# Substitutions in a minibinder against a TetR family regulator

The target was a TetR family transcriptional regulator from Cystobacterineae.

Target sequence: MSSDPRTAIMGAAGEVFARFGFKKASVEDIARRAGVGKGSIYLHFESKEALFEACVERAHDESLAELNARVRRAKTPEAQVRAYIQCKQEQHTREPAGHRLELSTIFELGLQAAHLLPKMLENDAAVLARILEEGVEQGVFTVAEPRSVARGFVSLLSQLTIKFMPDGTGAALMESVDRCFDIFIRGLLKQPPH

Starting binder sequence: SDPDSGDGDLMHNLHFYIGLLNSLQTLINLDKASGGDTGDPAVQEQIDFLVRFIKAHEDDPEKLQIVINNFKDFNRANGRSPAIEVLIRRLEE

Modelled complex:
């Protein structure tokens, strides 16, 4: 149980936005669900827009924390890249809790969050870039521009998720994509002399 | 849809569909790179994918119209993309 009004407001807001979308979500409903007055919401957030952005940012921070934890458990740079890929695939394919949202709600929320996407992708890429940089420092990887490679790979990985959505071909395509990831990882490895 | 049993976070839902949103952003970027040439094969491939996905996942005409209206609103708010206009027309077919 949280005594922090800001945390309670953000939790309630996330639920209301996820259920009703951005436009239909009302600050009155959020206040009621959070157990606070409407004025208390405006004490913490300048607008419904600012509240929504705070919710998305907090959720992304949680995703980064999960990602970093999975990477830290792996012992070698190669294992860390594999853990990174696996974690991102799971995050992108994990079914929403409870039930699936209507497509119109998903698009409304996603379009409302679209201006945040570049920063979120850069944060994700920074985790991979750090792994690549450390692997180069350890002499395990050969990567000339780790940040650039990380940004490109993160963009590719997110787009591959959409191609696996249910149309009856996903499992076979996933196996092919896994083989492509294996080639990527092997391509990072420093070739021995000779 | 049921009551708010999706206590899963907002970002969990957006993460699940982030590839779809990235595909939309890719379409916008390709549109700029092609100088608004909606006949560009890469632009057409992204439009085809989005049309197939949306029609496969939304068969209620009223809910489909809400999706279409969201694209129209996005296009108005962010500068008109010829590629998104083609997407809208394809969805309206």
């Amino acid at each position: 149980m949280s005594s922090d009004p800001r945390t309670a407001i953000m939790g309630a807001a996330g639920e209301v936005f996820a259920r009703f979308g951005f436009k239909k979500a009302s600050v009155e409903d959020i206040a009621r669900r959070a157990g606070v007055g409407k004025g208390s919401i405006y004490l913490h957030f300048e607008s419904k827009e600012a509240l929504f952005e705070a919710c998305v940012e907090r959720a992304h921070d949680e995703s980064l924390a999960e990602l970093n934890a999975r990477v830290r458990r792996a012992k070698t740079p190669e294992a860390q890249v594999r853990a990174y890929i696996q974690c991102k695939q799971e995050q992108h394919t994990r079914e929403p809790a409870g039930h699936r949202l209507e497509l119109s709600t998903i698009f409304e929320l996603g379009l409302q969050a679209a201006h945040l996407l570049p920063k979120m992708l850069e944060n994700d890429a920074a985790v991979l870039a750090r792994i690549l940089e450390e692997g180069v420092e350890q002499g395990v990887f050969t990567v000339a521009e780790p940040r650039s490679v990380a940004r490109g790979f993160v963009s590719l990985l997110s787009q591959l998720t959409i191609k696996f959505m249910p149309d009856g071909t996903g499992a076979a395509l996933m196996e092919s994509v896994d083989r492509c990831f294996d080639i990527f990882i092997r391509g990072l490895l420093k070739q021995p002399p000779h | 849809s049921d009551p708010d049993s999706g206590d899963g976070d907002l970002m969990h839902n957006l993460h699940f569909y982030i590839g779809l949103l990235n595909s939309l952003q890719t379409l916008i970027n390709l549109d700029k790179a092609s100088g608004g040439d909606t006949g560009d094969p890469a632009v057409q491939e992204q439009i085809d994918f989005l049309v197939r996905f949306i029609k496969a996942h939304e068969d209620d005409p009223e809910k489909l119209q809400i999706v279409i209206n969201n694209f129209k609103d996005f296009n108005r708010a962010n500068g008109r993309s010829p590629a998104i206009e083609v997407l809208i027309r394809r969805l309206e077919e």

All structures and binding effects described here were predicted by computation, and none was measured.

## The binder's loop, helix 3 and the start of helix 1

The first mutant carried E58S, in a binder loop where Glu58 only grazed the target's Leu103. Predicted binding was stronger, and this mutant became the running best. Ser58 made only glancing contact with target Arg100, Glu102 and Leu103, but the binder shifted, bringing its Leu10 against target Val56 and its Met11 against target His60. The benefit may have come from this repositioning more than from any contact of the serine.

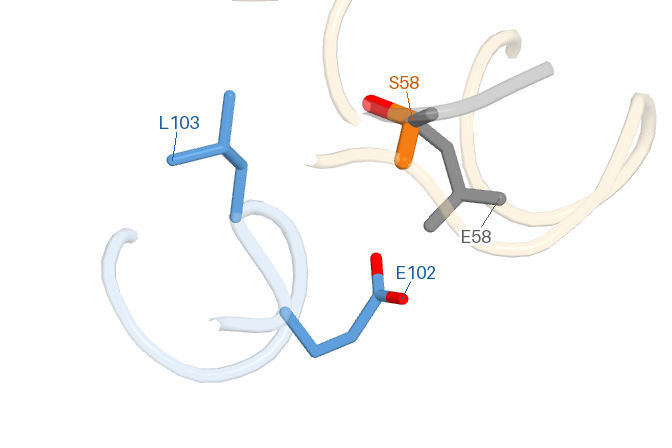
E58S beside target Glu102 and Leu103, with the old side chain in gray, the new one in orange and target residues in blue. Each close-up shows one of several predicted models, with close polar atoms joined by dashes; the discussion ignores those that don't recur across predictions.

I66V shortened a side chain in binder helix 3 that rested on the target's Ser104. Predicted affinity decreased sharply. Val66 still reached Ser104, but the binder moved, and its Met11 lost contact with target His60 and Met120. The extra methyl group of isoleucine may have helped set the binder's overall position.

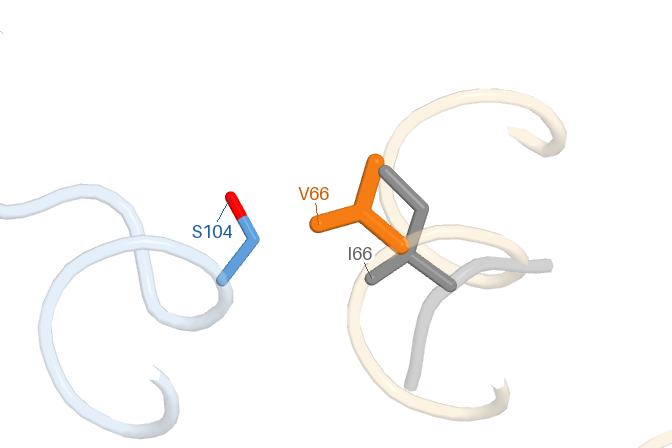
The I66V substitution next to the target's Ser104.

D7E lengthened an acidic residue early in binder helix 1, where Asp7 formed a salt bridge with target Arg58, touched Ala59 and lay near the like-charged Glu62. The mutant was far inferior by the score. Glu7 kept the salt bridge and touched target Met10, while the binder shifted and its Leu10 left target Cys55 and Val56. Accommodating the longer side chain perhaps cost that hydrophobic packing in this background.

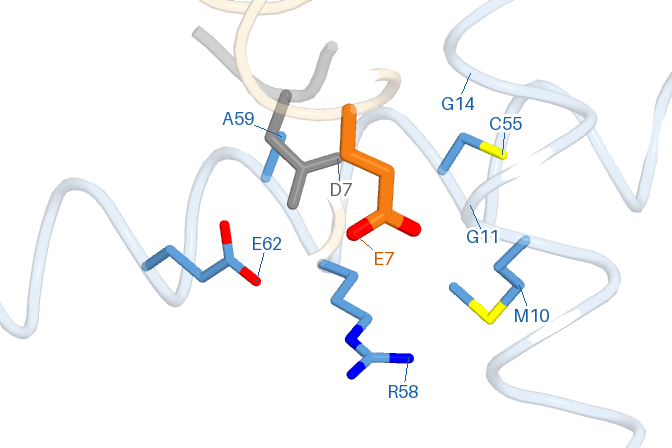
D7E among target residues including Met10, Cys55, Arg58 and Glu62.

In binder helix 3, N70V replaced an asparagine that lay against the target's Phe107. The substitution was predicted to be tolerated, with no clear gain, and was not kept. Val70 touched target Ser104, Phe107 and Glu108 in a shifted complex, but binder Met11 and Leu14 lost contacts, which may have offset the additions.

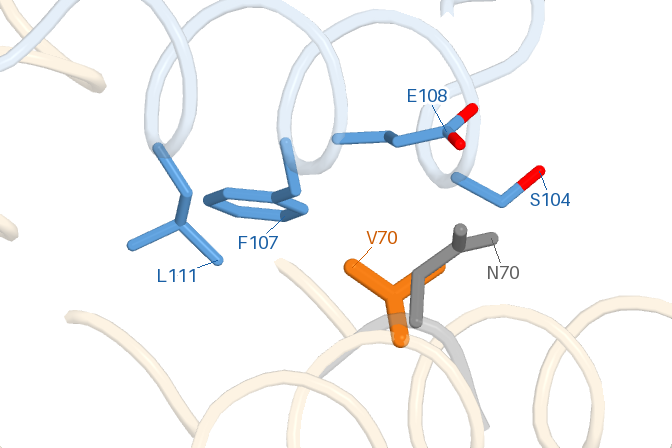
N70V near target Ser104, Phe107, Glu108 and Leu111, with the old binder laid onto the new pose.

N70L put leucine in place of the same asparagine beside target Phe107. By the model, this mutant was much less likely to bind. Leu70 reached target Phe107, Glu108 and Leu111, while binder Asn13, Leu14 and His57 each gave up contact elsewhere. More hydrophobic packing at this spot apparently did not make a better interface overall.

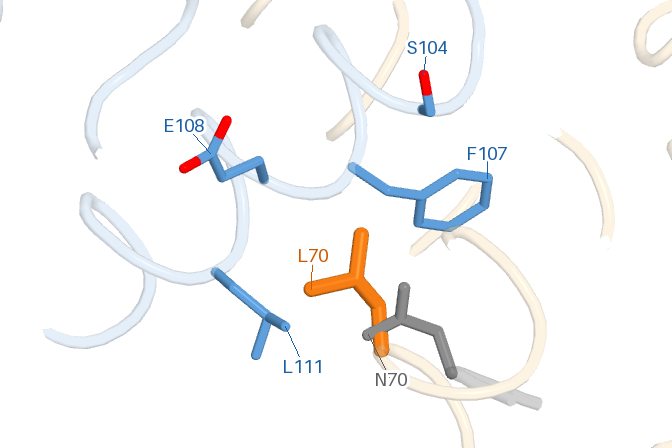
N70L with target Ser104, Phe107, Glu108 and Leu111.

## Binder helix 1 and the surface around target Phe107

L10P/H12I changed binder helix 1, where Leu10 nestled against target Cys55, Val56 and Leu109, and His12 only brushed target His92, Glu95 and Leu101. The pair was predicted to be severely damaging. The binder could not be placed reliably on the target, so no new contacts could be assigned. Proline lacks the backbone hydrogen that helical hydrogen bonding uses and is the likelier cause, although neither substitution was tested alone.

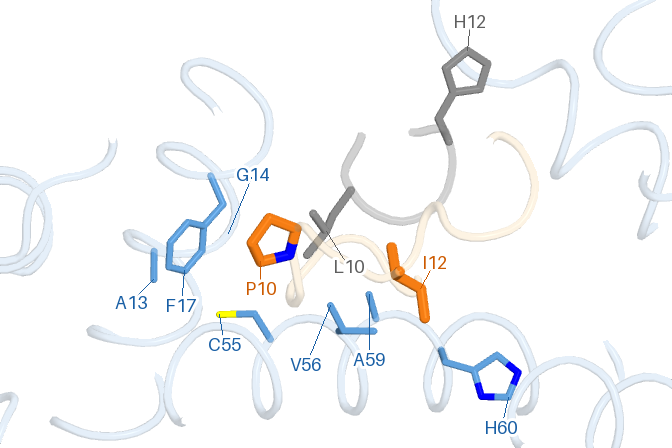
L10P/H12I laid onto the earlier design's pose, near target Phe17, Cys55, Val56 and His60.

H15R replaced a histidine in binder helix 1 that leaned on the target's His92. Predicted affinity increased, and H15R joined E58S in the running best. Arg15 retained that contact and formed hydrogen bonds with target Ser63 and Gln91. Its long reach to these polar partners probably outweighed the cost of placing a positive charge near target Lys88.

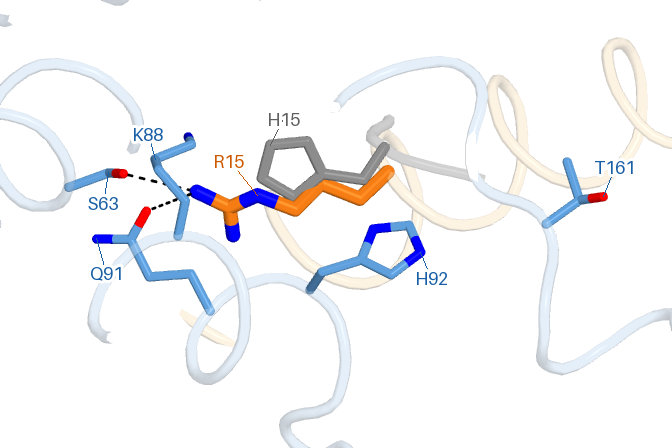
H15R among target Ser63, Lys88, Gln91 and His92.

N70W introduced a large aromatic side chain where binder Asn70 met target Phe107. Predicted binding was weaker. Trp70 found no partner beyond Phe107, and among other changes binder Leu20 and Ser23 lost contact with target Phe164. As with valine and leucine, greater hydrophobicity at this position seemed to offer no net benefit.

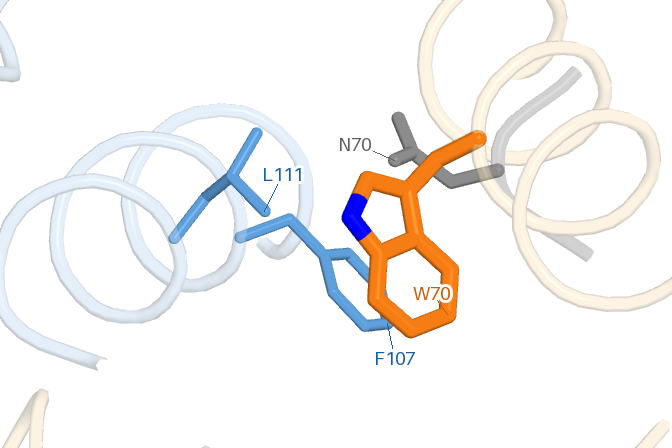
N70W beside the target's Phe107 and Leu111.

I18K placed a charge in binder helix 1, where Ile18 touched the target's Leu117. Predicted affinity was about the same, and the running best stood. Lys18 had no persistent partner on the target, and contacts made by binder His57 and Asp59 also disappeared. The lack of a penalty suggested that the isoleucine contributed little.

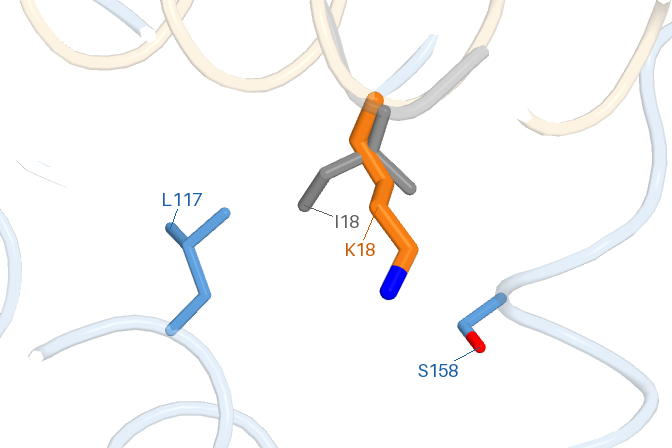
I18K with target Leu117 and Ser158.

Further along binder helix 1, L21I exchanged a leucine in contact with target Phe107 for its isomer. The mutant proved far inferior by the score. Ile21 lay against target Gly110 instead, and the binder shifted, with its Asp7 and Asp9 losing contacts. Isoleucine branches closer to the backbone, which may have prevented the helix from seating as before.

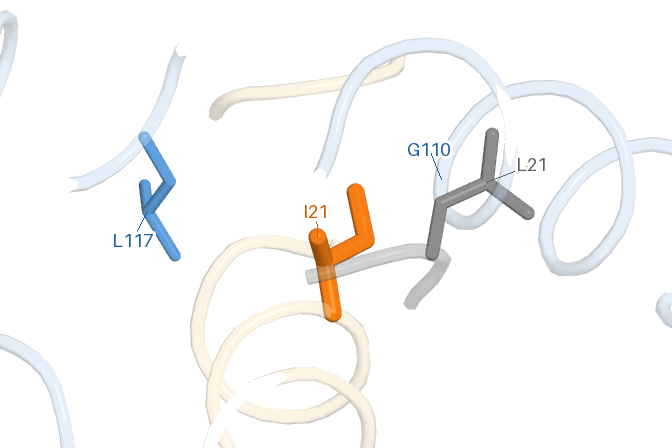
L21I near target Gly110 and Leu117, with the old binder superimposed on the new pose.

Y17Q removed the ring of binder Tyr17, which sat among target Ile106, Phe107, Gly110 and Leu117. Predicted binding was much weaker. Gln17 still reached Ile106, Phe107 and Gly110, but no longer Leu117. A smaller, polar amide was probably a poor replacement for a broad aromatic face on this hydrophobic patch.

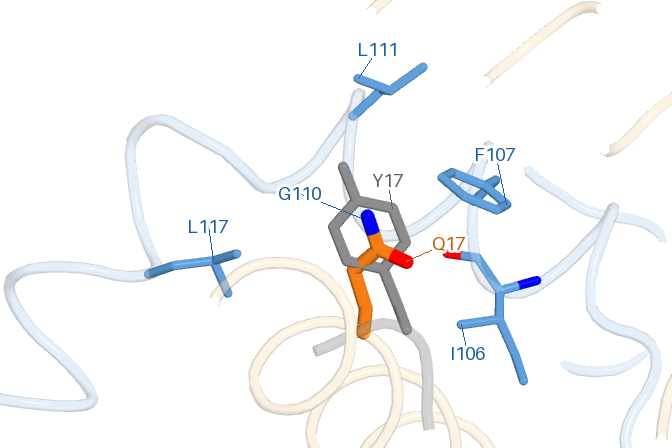
Y17Q against target Ile106, Phe107, Gly110, Leu111 and Leu117.

With I18M, the binder isoleucine touching target Leu117 became a flexible methionine. The change was predicted to be tolerated, but brought no advantage and was not carried forward. Met18 touched the same leucine, and contacts elsewhere held steady. Together with the lysine result, this pointed to a permissive position.

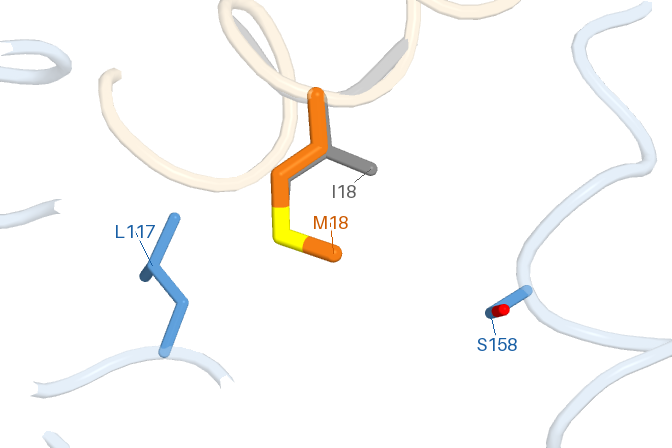
I18M next to target Leu117 and Ser158.

## The loop facing target Glu102

D59S altered a binder loop residue with mixed electrostatics: Asp59 formed a salt bridge with target Arg100, but also sat close to the negative Glu102, with which it shared a backbone hydrogen bond. The substitution was predicted to be advantageous and entered the running best. Ser59 kept the backbone bond and added a hydrogen bond to Glu102, while binder Phe53 gained contact with target Leu103. Replacing repulsion with a hydrogen bond was apparently worth more than the lost salt bridge.

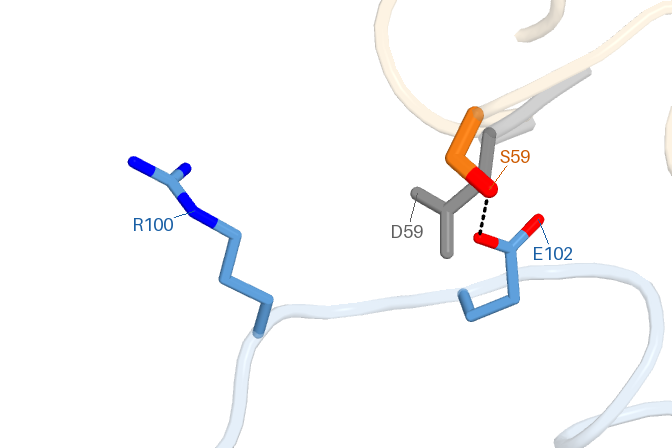
D59S beside the target's Arg100 and Glu102.

## Polar and hydrophobic faces of binder helix 1

L14V/R15W changed adjacent binder residues. Leu14 rested on target Ala113 and Leu117, while Arg15 hydrogen-bonded to target Ser63 and Gln91. Predicted affinity decreased. Val14 only skimmed the target, and Trp15 lay against Ser63, Gln91 and His92 without the hydrogen bonds. Looser hydrophobic packing, lost polar bonds or both could have been responsible.

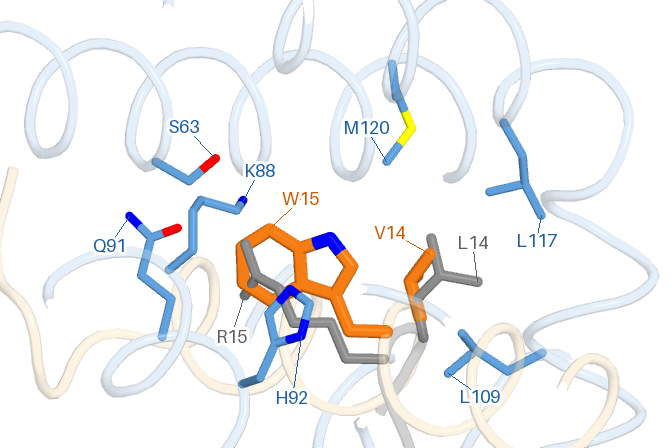
L14V/R15W among target residues including Ser63, Gln91, His92 and Leu117.

N22E gave a negative charge to binder position 22, where asparagine touched the target's Thr161. The model rated this mutant much less likely to bind. Glu22 hydrogen-bonded to target Ser158 and touched Leu121, but the binder shifted, separating its Met11 from target Met120 and its Asn13 from target Leu109. In this background, the new bond may have come at the expense of the wider fit.

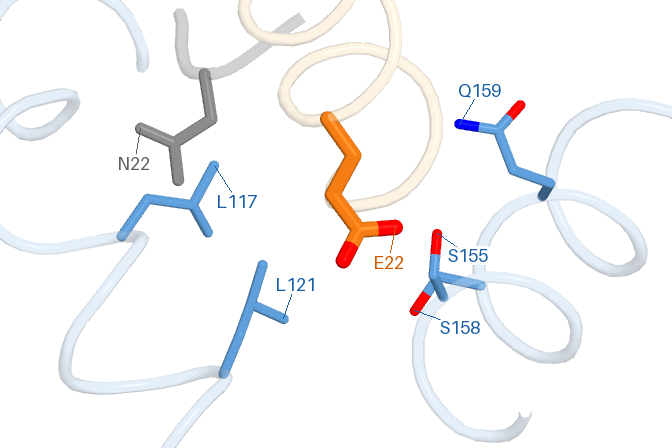
N22E near target Leu121, Ser155, Ser158 and Gln159, with the old binder laid onto the new pose.

F16V/N22E combined that substitution with a smaller side chain at binder position 16. In the running best, Phe16 contacted target Leu101, Ile106, Lys163 and Phe164, and Asn22 touched target Thr161. Predicted binding was stronger, and both substitutions were carried forward.

Val16 fitted against target Ile106, Ile162 and Met165, while Glu22 now hydrogen-bonded to target Ser155 and touched Gln159. Binder Thr26 and Gln46 gained hydrogen bonds to target Gln159 and Lys163, respectively. Comparison with N22E alone showed that F16V made the difference when Glu22 was present, perhaps by letting this stretch of the target settle closer. Whether Glu22 itself helped remained unknown, since F16V was never tested alone.

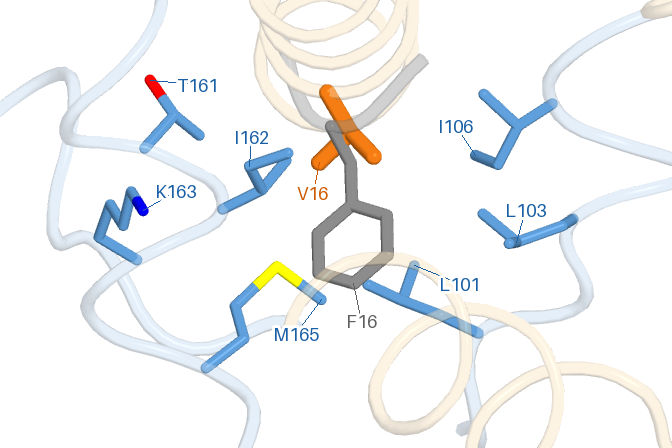
F16V surrounded by target residues including Leu101, Ile106, Ile162 and Met165.

R15E reversed the charge of binder Arg15, which hydrogen-bonded to target Ser63 and Gln91, touched His92 and lay near Lys88. Predicted affinity hardly changed, so arginine stayed. Glu15 lost the hydrogen bonds but formed a salt bridge with Lys88 and still touched His92. This polar site seemed able to accept either charge, offering different partners to each.

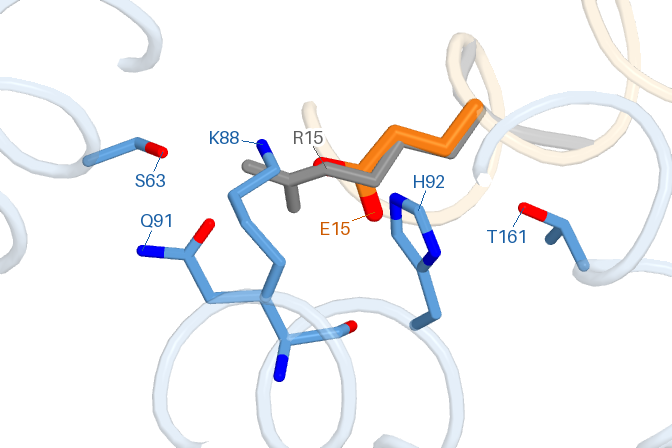
R15E among target Ser63, Lys88, Gln91 and His92.

D7E/N70R changed binder Asp7, which paired with target Arg58 and touched Ala59, and binder Asn70, which lay on target Phe107. The mutant was about level with the running best by the score and was not kept. Glu7 preserved the salt bridge, Arg70 touched target Phe107 and Leu111, and binder Gln46 lost its hydrogen bond to target Lys163. The contacts did not explain why the earlier penalty for D7E was absent; either Arg70 or the substitutions adopted in between could have compensated.

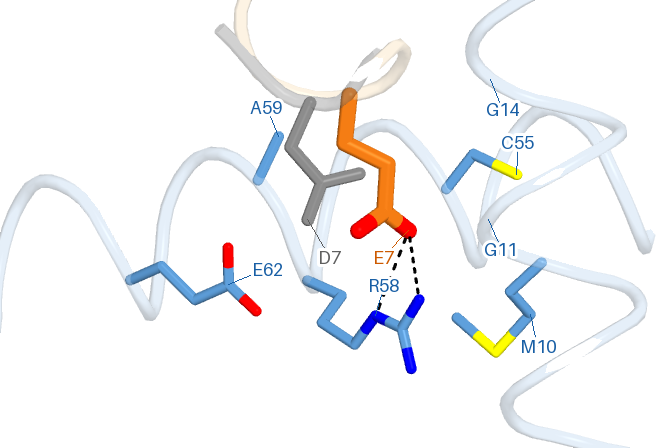
D7E near target Met10, Arg58, Ala59 and Glu62.

## The whole interface

The best design overall carried H15R/F16V/N22E/E58S/D59S. Its predicted binding was much stronger than that of the starting binder, and its interface was modelled with confidence.

Final binder sequence: SDPDSGDGDLMHNLRVYIGLLESLQTLINLDKASGGDTGDPAVQEQIDFLVRFIKAHSSDPEKLQIVINNFKDFNRANGRSPAIEVLIRRLEE

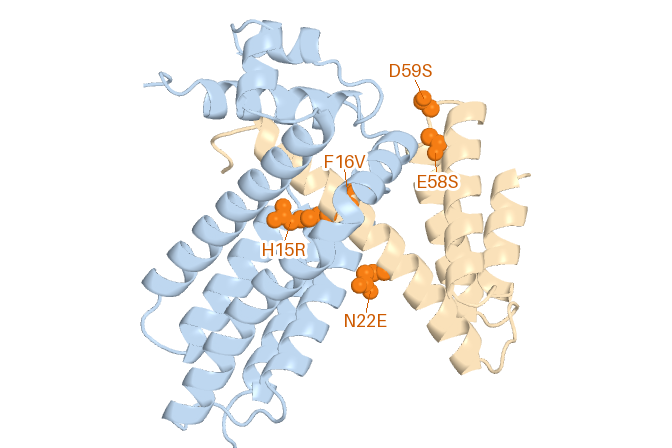
The final complex, with the target in pale blue, the binder in pale orange and side chains that differ from the start as orange spheres.

The predictions favored a binder whose helix 1 laid hydrophobic side chains along the target: Leu10 and Leu14 against target Val56 and Leu109, and the aromatic Tyr17 against target Ile106, Phe107 and Leu117. At binder position 16, a compact valine was preferred to phenylalanine, at least alongside Glu22. Binder Phe49, Phe53, Val67 and Phe71 extended the modelled hydrophobic surface over target Leu103, Phe107 and Ile162, though they were never varied.

Around that core, the predictions favored matched polar groups. Binder position 15 suited a flexible side chain able to bond with target Ser63 and Gln91 or with Lys88, and aspartate at binder position 7 was the safer partner for target Arg58. Small, neutral serines did better than acidic residues at binder positions 58 and 59, near target Glu102. Binder position 18 accepted both replacements tried.

The changes to avoid, by the model, were a polar amide in place of binder Tyr17, isoleucine at 21, valine at 66, leucine or tryptophan at 70, and Glu22 with Phe16 still present. The pairs L10P/H12I and L14V/R15W were also disfavored. Even conservative substitutions could move the whole binder, so a new local contact was best judged together with what happened across the rest of the predicted interface.